# Reshaping a nanobody against an XRE family regulator

The surface this nanobody covers is a patch of helices and connecting loops, where greasy side chains and aromatic rings lie among charged groups. It belongs to an XRE family transcriptional regulator from the Rhizobium/Agrobacterium group, and the sequence may represent just one domain.

Target: MSKSLSSAEHEQLIRMITRKRHAAGYTQEYVSKAIGQHQSYMAKLETGQRRLDVVEYIAISKVIGFDPAAELQVLATQFDLASFRG

Starting nanobody: QVQLVESGGGLVQAGGSLKVSCAASGRTSSINVTAWFRQAPGKEREFVSGIFEDGSTHYADSVKGRFTISRDNTKNTVSLQMDSLKPEDTAVYYCAAFVLLSGSSSRFDVYVYWGQGTQVTVSS

A model of the two together, with the target as the first chain:
Amino acid sequence: MSKSLSSAEHEQLIRMITRKRHAAGYTQEYVSKAIGQHQSYMAKLETGQRRLDVVEYIAISKVIGFDPAAELQVLATQFDLASFRG
Amino acid sequence: QVQLVESGGGLVQAGGSLKVSCAASGRTSSINVTAWFRQAPGKEREFVSGIFEDGSTHYADSVKGRFTISRDNTKNTVSLQMDSLKPEDTAVYYCAAFVLLSGSSSRFDVYVYWGQGTQVTVSS
């Protein structure tokens, strides 16, 4: 699928979301429908088949029930500045 | 606005049954899904079950086959029938309503309303 979605930083974000969904006990289909999307939305997101913008991220955080700002802060401390070179 | 009130919690022996209910009021026509969550002491809140406006239902694996979610549209009430209860089911059970805000510019604008919770205690 598209390689534009395979950055290490994107993968870290998706892994965090996946961990939160699993810990809360949600299915992919439930989260997808709860944010008003087709039932495959979360599956495509979690397998790297689609981009995630900040509005989508916030909607997912509301459905799953995590603090989106706190989790972004954690991710930001993990990002490697060398990988930001573009 | 949507207001949610839970009722029906209590104490029950392992193997027993209990029914919790969630009455919704206010702008209830905007609700996309009504769901039950639970939170045990010292643990994060977790999804239990949800029922969508189209009647479709979803369950967490840990309760599938034991819990049944249903809706009475004439009373704006969503209920969770809990059978074969285990001590691990002990928690505060919260009702939540997920509302998709209408508008052509935002298909991800989700708002969540929470009830105050009802305690379910399963003794061994």

Nothing here is measured: both the structures and the effects on binding come from computer prediction. Numbering runs sequentially along each chain, with no antibody scheme.

The nanobody's CDR1 and CDR2 loops meet target Tyr30, Lys33 and Ala34, its framework rests on target Ala24 through Tyr26, and CDR3 spans target Ile35 to Val63. Each candidate makes several replacements in the nanobody and is compared with the baseline, the best design so far.

## 1. Leu100→Phe + Phe108→Met + Val112→Ala

In CDR3, Leu100 rests on target Ile35 and Gly36, and Val112 on target Lys62. Phe108 lies against target Ile35, Gln37, Tyr41, Glu56 and Ala59. What does moving the ring from 108 to 100 and trimming 112 do?

Predicted binding is greatly reduced. The complex has no reliable arrangement, so new contacts cannot be assigned, though flexible methionine and small alanine may cover less surface.

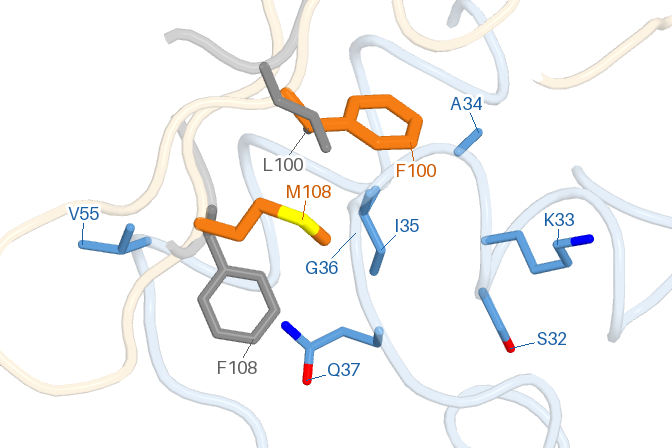
Phe108→Met and Leu100→Phe, overlaid on the baseline pose near target Ile35, Gly36 and Gln37, with old side chains gray, new ones orange and target residues blue. Only one of the repeated predictions is pictured each time, with dashes for its possible hydrogen bonds; only those that persist from model to model count as bonds in the text.

## 2. Phe98→Leu + Phe108→Lys + Val112→Ile

Three CDR3 contacts change: Phe98 on target Val63, Phe108 on the patch around target Ile35, and Val112 on target Lys62. How does a positive charge at 108 fare?

Predicted affinity is lower, and the pose is uncertain. Lysine might pair with target Glu56, but burying its charge beside target Ile35 and Ala59 could be costly.

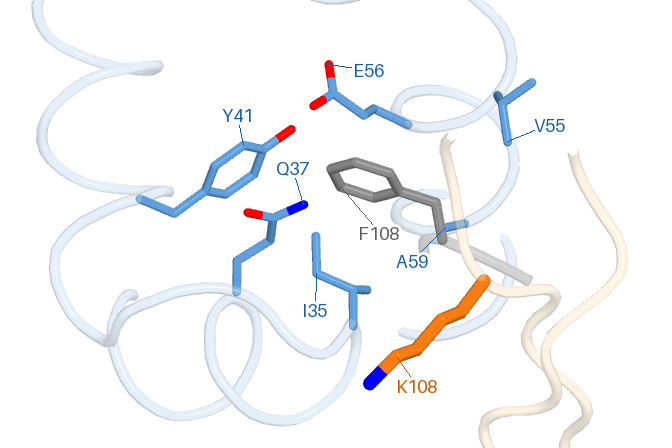
Phe108→Lys beside target Ile35, Tyr41, Glu56 and Ala59.

## 3. Phe52→Leu + Phe108→Tyr + Val112→Leu

Phe52 in CDR2 covers target Tyr30, Lys33 and Ala34. What if it shrinks, while Phe108 gains a hydroxyl near target Tyr41 and Val112 lengthens against target Lys62?

The combination is computed to be strongly unfavorable. No dependable contacts emerge; one possibility is that the hydroxyl finds no partner.

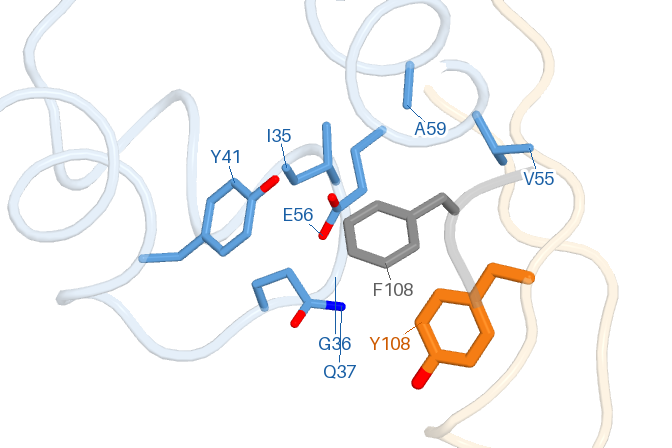
Phe108→Tyr, overlaid on the baseline pose near target Ile35, Gln37 and Tyr41.

## 4. Asn32→Gln + Phe98→Gly + Phe108→Ile

Asn32 in CDR1 hydrogen-bonds to the backbone of target Lys33 and Ala34. What follows from lengthening it and removing the rings that touch target Val63 and Ile35?

Predicted affinity is much lower, with no settled pose. Backbone hydrogen bonds need exact spacing, which glutamine may overshoot, and glycine may loosen CDR3.

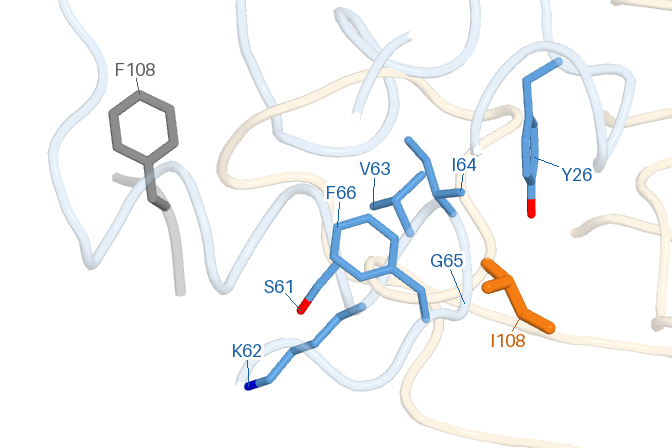
Phe108→Ile, overlaid on the baseline pose, with target Tyr26, Lys62 and Val63.

## 5. Phe98→His + Arg107→Leu + Phe108→Leu

In CDR3, Arg107 only grazes target Ile35 and Gln37, which Phe108 covers, while Phe98 meets target Val63. How do two leucines and a polar ring compare?

Predicted binding is reduced, and the nanobody's placement is unclear. Histidine may be a poor partner for the greasy target valine.

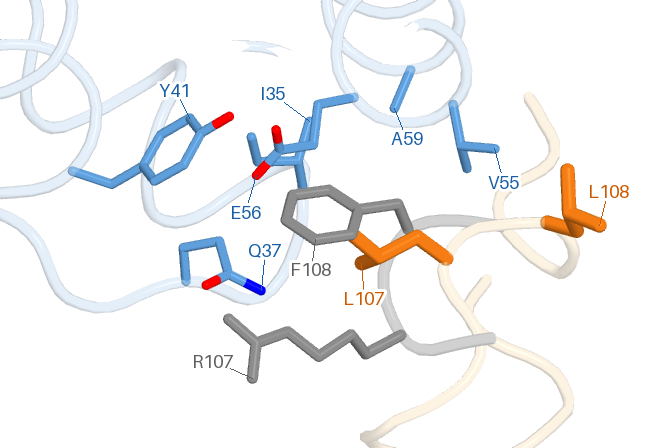
Phe108→Leu and Arg107→Leu, overlaid on the baseline pose near target Ile35, Gln37 and Val55.

## 6. Asn32→Leu + Ala35→Val + Arg107→Asp + Phe108→Tyr

In CDR1, Asn32 bonds to the target backbone and Ala35 brushes target Tyr30. What if both become greasier, while Arg107 and Phe108 change beside target Gln37?

This candidate is computed to be highly unfavorable. Its contacts are unresolved, but leucine cannot make asparagine's side-chain hydrogen bonds, which may contribute.

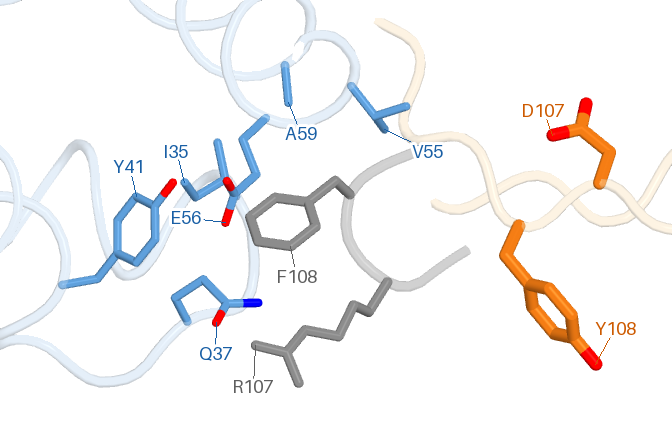
Phe108→Tyr and Arg107→Asp, overlaid on the baseline pose near target Gln37, Tyr41 and Glu56.

## 7. Val33→Ile + Phe52→Glu + Leu100→Ala + Val110→Asp

Val33 in CDR1 and Phe52 share target Tyr30 and Ala34. Leu100 and Val110 in CDR3 touch target Ile35, and Val110's backbone bonds to target Lys62. How do two acids sit among these contacts?

Predicted binding is sharply reduced, leaving no trustworthy pose. Aspartate at 110 plausibly suffers from putting a charge against target Ile35.

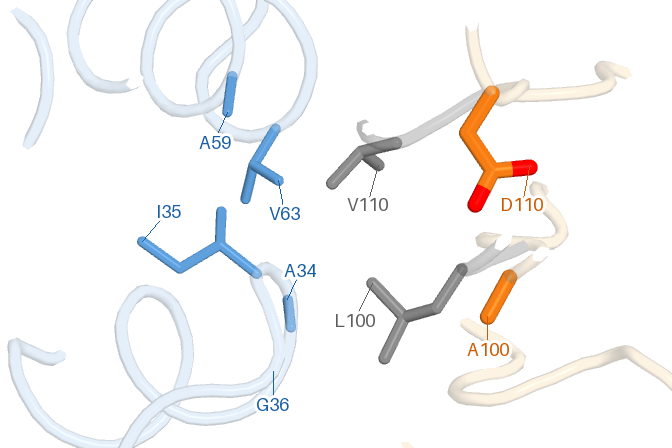
Val110→Asp and Leu100→Ala, overlaid on the baseline pose near target Ile35, Ala59 and Val63.

## 8. Phe52→Tyr + Leu100→Ile + Phe108→Asp + Asp109→Asn

Phe52 touches target Tyr30, Leu100 target Gly36, and Phe108 target Glu56, while Asp109 has no lasting partner. What does shifting CDR3's acid back one position do?

Predicted affinity is far lower, and the arrangement is indeterminate. Aspartate at 108 would surrender nonpolar packing and might repel target Glu56.

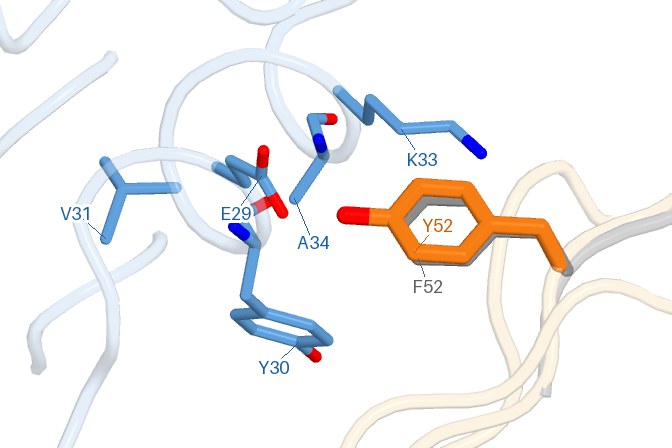
Phe52→Tyr, overlaid on the baseline pose near target Tyr30, Lys33 and Ala34.

## 9. Asp54→His + Phe98→Ile + Phe108→Pro

Asp54 in CDR2 forms a salt bridge with target Lys33. What happens when it changes along with the rings on target Val63 and Ile35?

The result is computed to be very unfavorable. With no firm pose, likely causes include the missing charge pair and proline's constraint on the backbone.

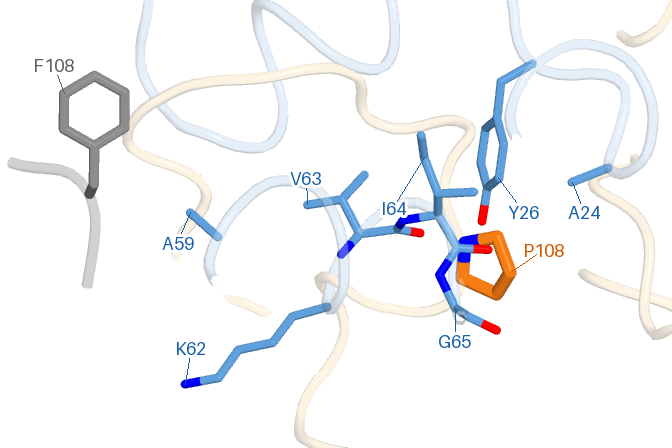
Phe108→Pro, overlaid on the baseline pose, with target Ala59, Lys62 and Val63.

## 10. Phe52→Asn + Ser56→Arg + Leu100→Val

In CDR2, Ser56 hydrogen-bonds to target Lys33, which Phe52 also touches. How does a more polar loop fare, with Leu100 shortened beside target Ile35?

Predicted binding is heavily reduced. The model offers no credible contacts, though arginine could repel the target lysine.

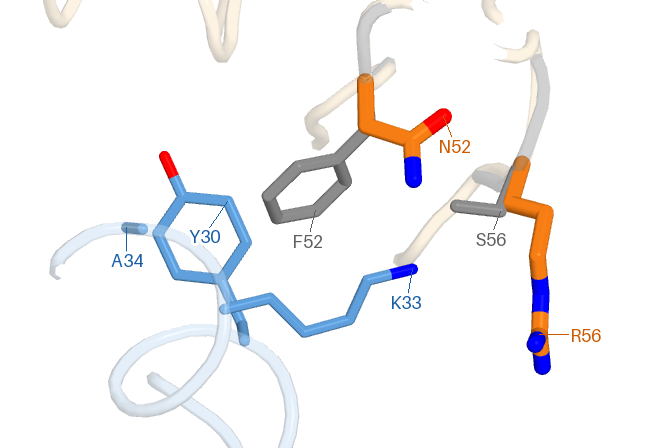
Phe52→Asn and Ser56→Arg, overlaid on the baseline pose near target Tyr30, Lys33 and Ala34.

## 11. Phe52→Trp + Ser56→Asp + Tyr59→His + Asp109→Ile

Phe52 and Ser56 both meet target Lys33, Tyr59 in CDR2 skims target Thr27, and Asp109 has no regular contact. What do a larger ring and an acid beside that lysine bring?

Predicted affinity is much lower, and the pose is unsettled. Both charges at 56 have now accompanied losses, so simple attraction does not explain the results.

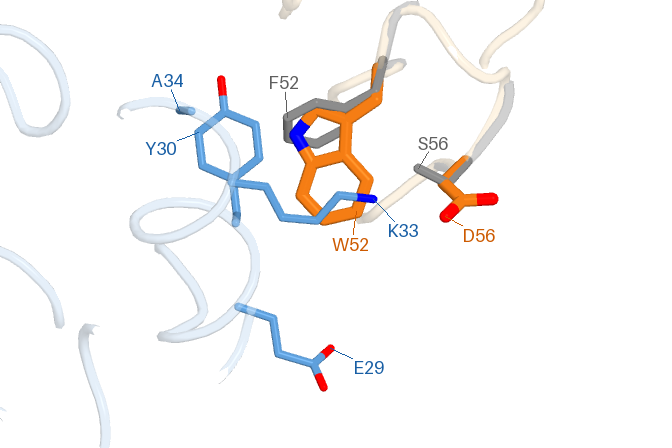
Phe52→Trp and Ser56→Asp, overlaid on the baseline pose near target Glu29, Tyr30 and Lys33.

## 12. Ala35→Phe + Arg107→Gln + Phe108→Tyr

Ala35 lightly touches target Tyr30, while Arg107 and Phe108 adjoin target Ile35 and Gln37. What comes of adding a ring to CDR1 and changing this CDR3 pair?

The set is computed to be strongly unfavorable. No placement is convincing; as with valine earlier, position 35 may lack room for more bulk.

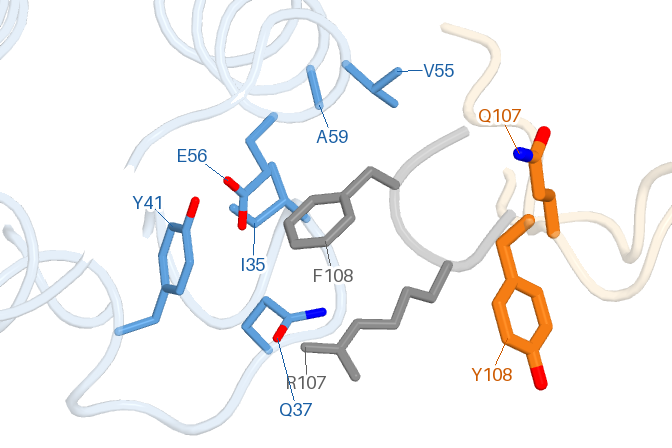
Phe108→Tyr and Arg107→Gln, overlaid on the baseline pose near target Ile35, Gln37 and Tyr41.

## 13. Tyr59→Leu + Asp109→Asn + Val112→Thr

Tyr59 just reaches target Thr27, Asp109 has no consistent partner, and Val112 leans on target Lys62. How much do these peripheral positions matter?

Predicted binding is greatly reduced, with no reliable pose. The few original contacts do not explain so large a drop.

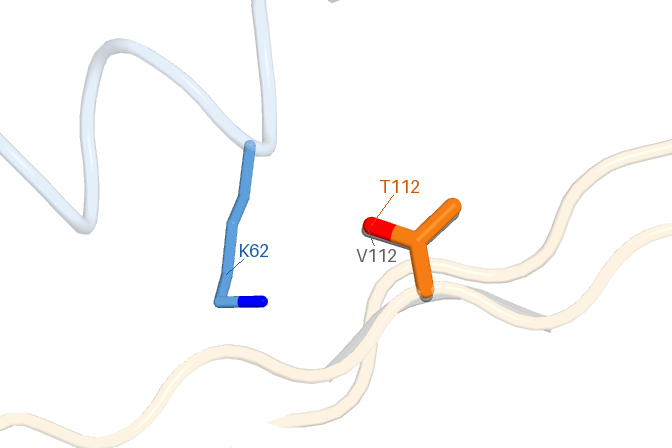
Val112→Thr beside target Lys62.

## 14. Asn32→His + Gly50→Leu + Tyr59→Asp + Phe98→Trp

Asn32 bonds to the target backbone and Phe98 meets target Val63. In CDR2, Gly50 and Tyr59 graze target Tyr30 and Thr27, respectively. What does enlarging three of these do?

Predicted affinity is far lower, and contacts cannot be trusted. Crowding is plausible, as is disruption of the bonds made by Asn32.

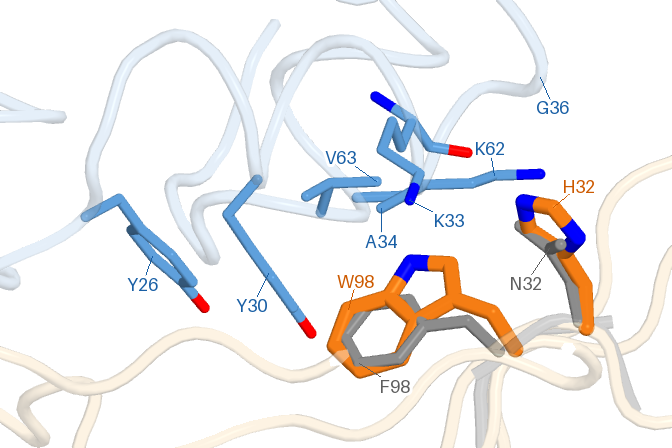
Asn32→His and Phe98→Trp, overlaid on the baseline pose near target Lys33, Ala34 and Val63.

## 15. Phe98→Val + Val110→Ile + Tyr111→Glu

In CDR3, Phe98 meets target Val63, Val110 touches target Ile35 and bonds through its backbone to target Lys62, and Tyr111 has no stable partner. What does redistributing bulk and adding an acid do?

Predicted binding is improved, and all three replacements enter the baseline. Ile110 keeps the old contacts and adds packing on target Ala59, Lys62 and Val63. Val98 brushes target Tyr30 and Ala34, Glu111 grazes target Lys62, and Leu100 leaves target Ile35. Isoleucine may fill this nonpolar hollow better, though its effect is not isolated.

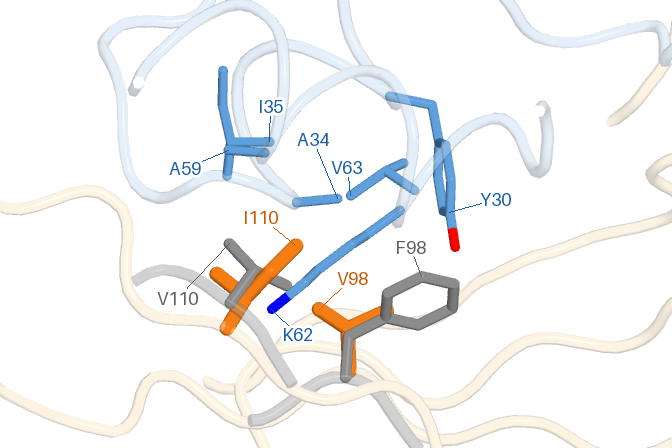
Val110→Ile and Phe98→Val among target Ala34, Ile35, Ala59, Lys62 and Val63.

## 16. His58→Tyr + Arg107→Pro + Phe108→Leu

His58 in CDR2 lies on target Glu29 and Tyr30. Arg107 now has no steady partner, and Phe108's patch includes target Val55. What follows from enlarging the CDR2 ring and stiffening CDR3?

The combination is computed to be favorable and becomes the baseline. Tyr58 additionally reaches target Lys33, and Pro107 settles on target Val55 and Ala59. Leu108 shifts to target Ile58, with a backbone bond to target Lys62, while Leu100 loses its packing on target Gly36. Since Leu108 also appears in candidate 5, its value probably depends on context, perhaps on proline reshaping the loop.

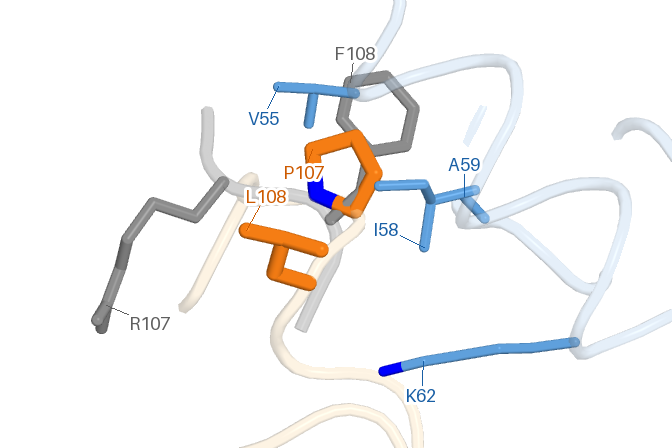
Phe108→Leu and Arg107→Pro near target Val55, Ile58, Ala59 and Lys62, with the previous binder overlaid on the new pose.

## 17. Phe52→Asp + Leu100→Arg + Ser102→Pro + Leu108→Phe

Phe52 covers target Tyr30, Lys33 and Ala34. In CDR3, Leu100 skims target Ala34 and Gly36, Ser102 has no lasting contact, and Leu108 meets target Ile58 and Lys62. What if one ring goes and another returns?

Predicted affinity is higher, and all four replacements are kept. Phe108 covers target Gln37, Val55, Glu56 and Ala59, Asp52 lies against target Lys33, and neither Arg100 nor Pro102 holds a contact. Nanobody Asn32 and Val98 gain packing on target Ala34. Target Lys33 gains nanobody Val33 but loses its contacts with nanobody Asn32, Ser56 and Tyr58.

The restored ring and an acid near the lysine may both help. Glutamate and asparagine at 52 appear in unfavorable combinations, however, so polarity alone is no explanation.

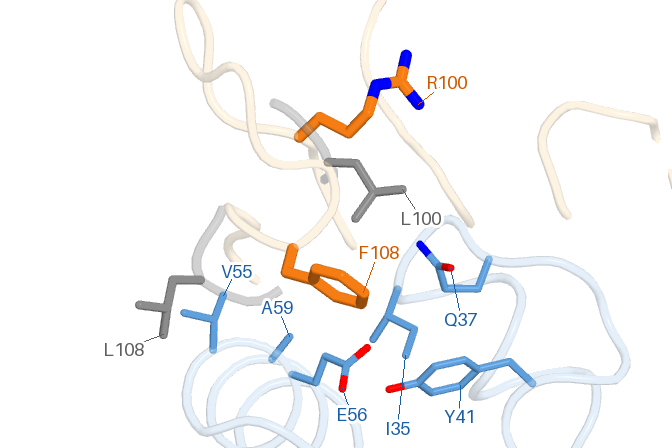
Leu108→Phe and Leu100→Arg, with target Gln37, Val55, Glu56 and Ala59 and the previous binder overlaid on the new pose.

## What the predictions favor

Candidate 17 is the best overall, with a confidently modelled interface and much higher predicted affinity than the start.

Final nanobody: QVQLVESGGGLVQAGGSLKVSCAASGRTSSINVTAWFRQAPGKEREFVSGIDEDGSTYYADSVKGRFTISRDNTKNTVSLQMDSLKPEDTAVYYCAAVVRLPGSSSPFDIEVYWGQGTQVTVSS

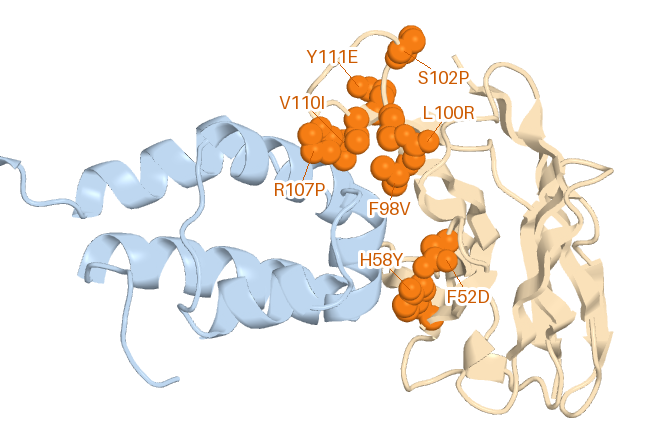
The final complex, with the target pale blue, the nanobody pale orange and side chains that differ from the start as orange spheres.

The predictions favor nonpolar CDR3 side chains on the target's helices: Phe108 on target Val55 and Ala59, Ile110 on target Ile35 and Ala59, and compact Val98 on target Ala34 and Val63. Around target Tyr26 and Tyr30, the nanobody supplies aromatic Phe37, Phe47 and Tyr58, plus small Val33 and Ala35.

Acids flank the target's lysines. Nanobody Asp54 forms a salt bridge with target Lys33, with Asp52 alongside, and nanobody Glu111 forms another with target Lys62, where Val112 also packs. Nanobody Asn32, Phe47 and Ile110 add hydrogen bonds involving backbone atoms.

Because replacements always come in groups, the cautions are tentative. The predictions argue against charge at nanobody positions 108 and 110, extra bulk at 35 and 50, and giving up Asn32, Asp54 or Val112.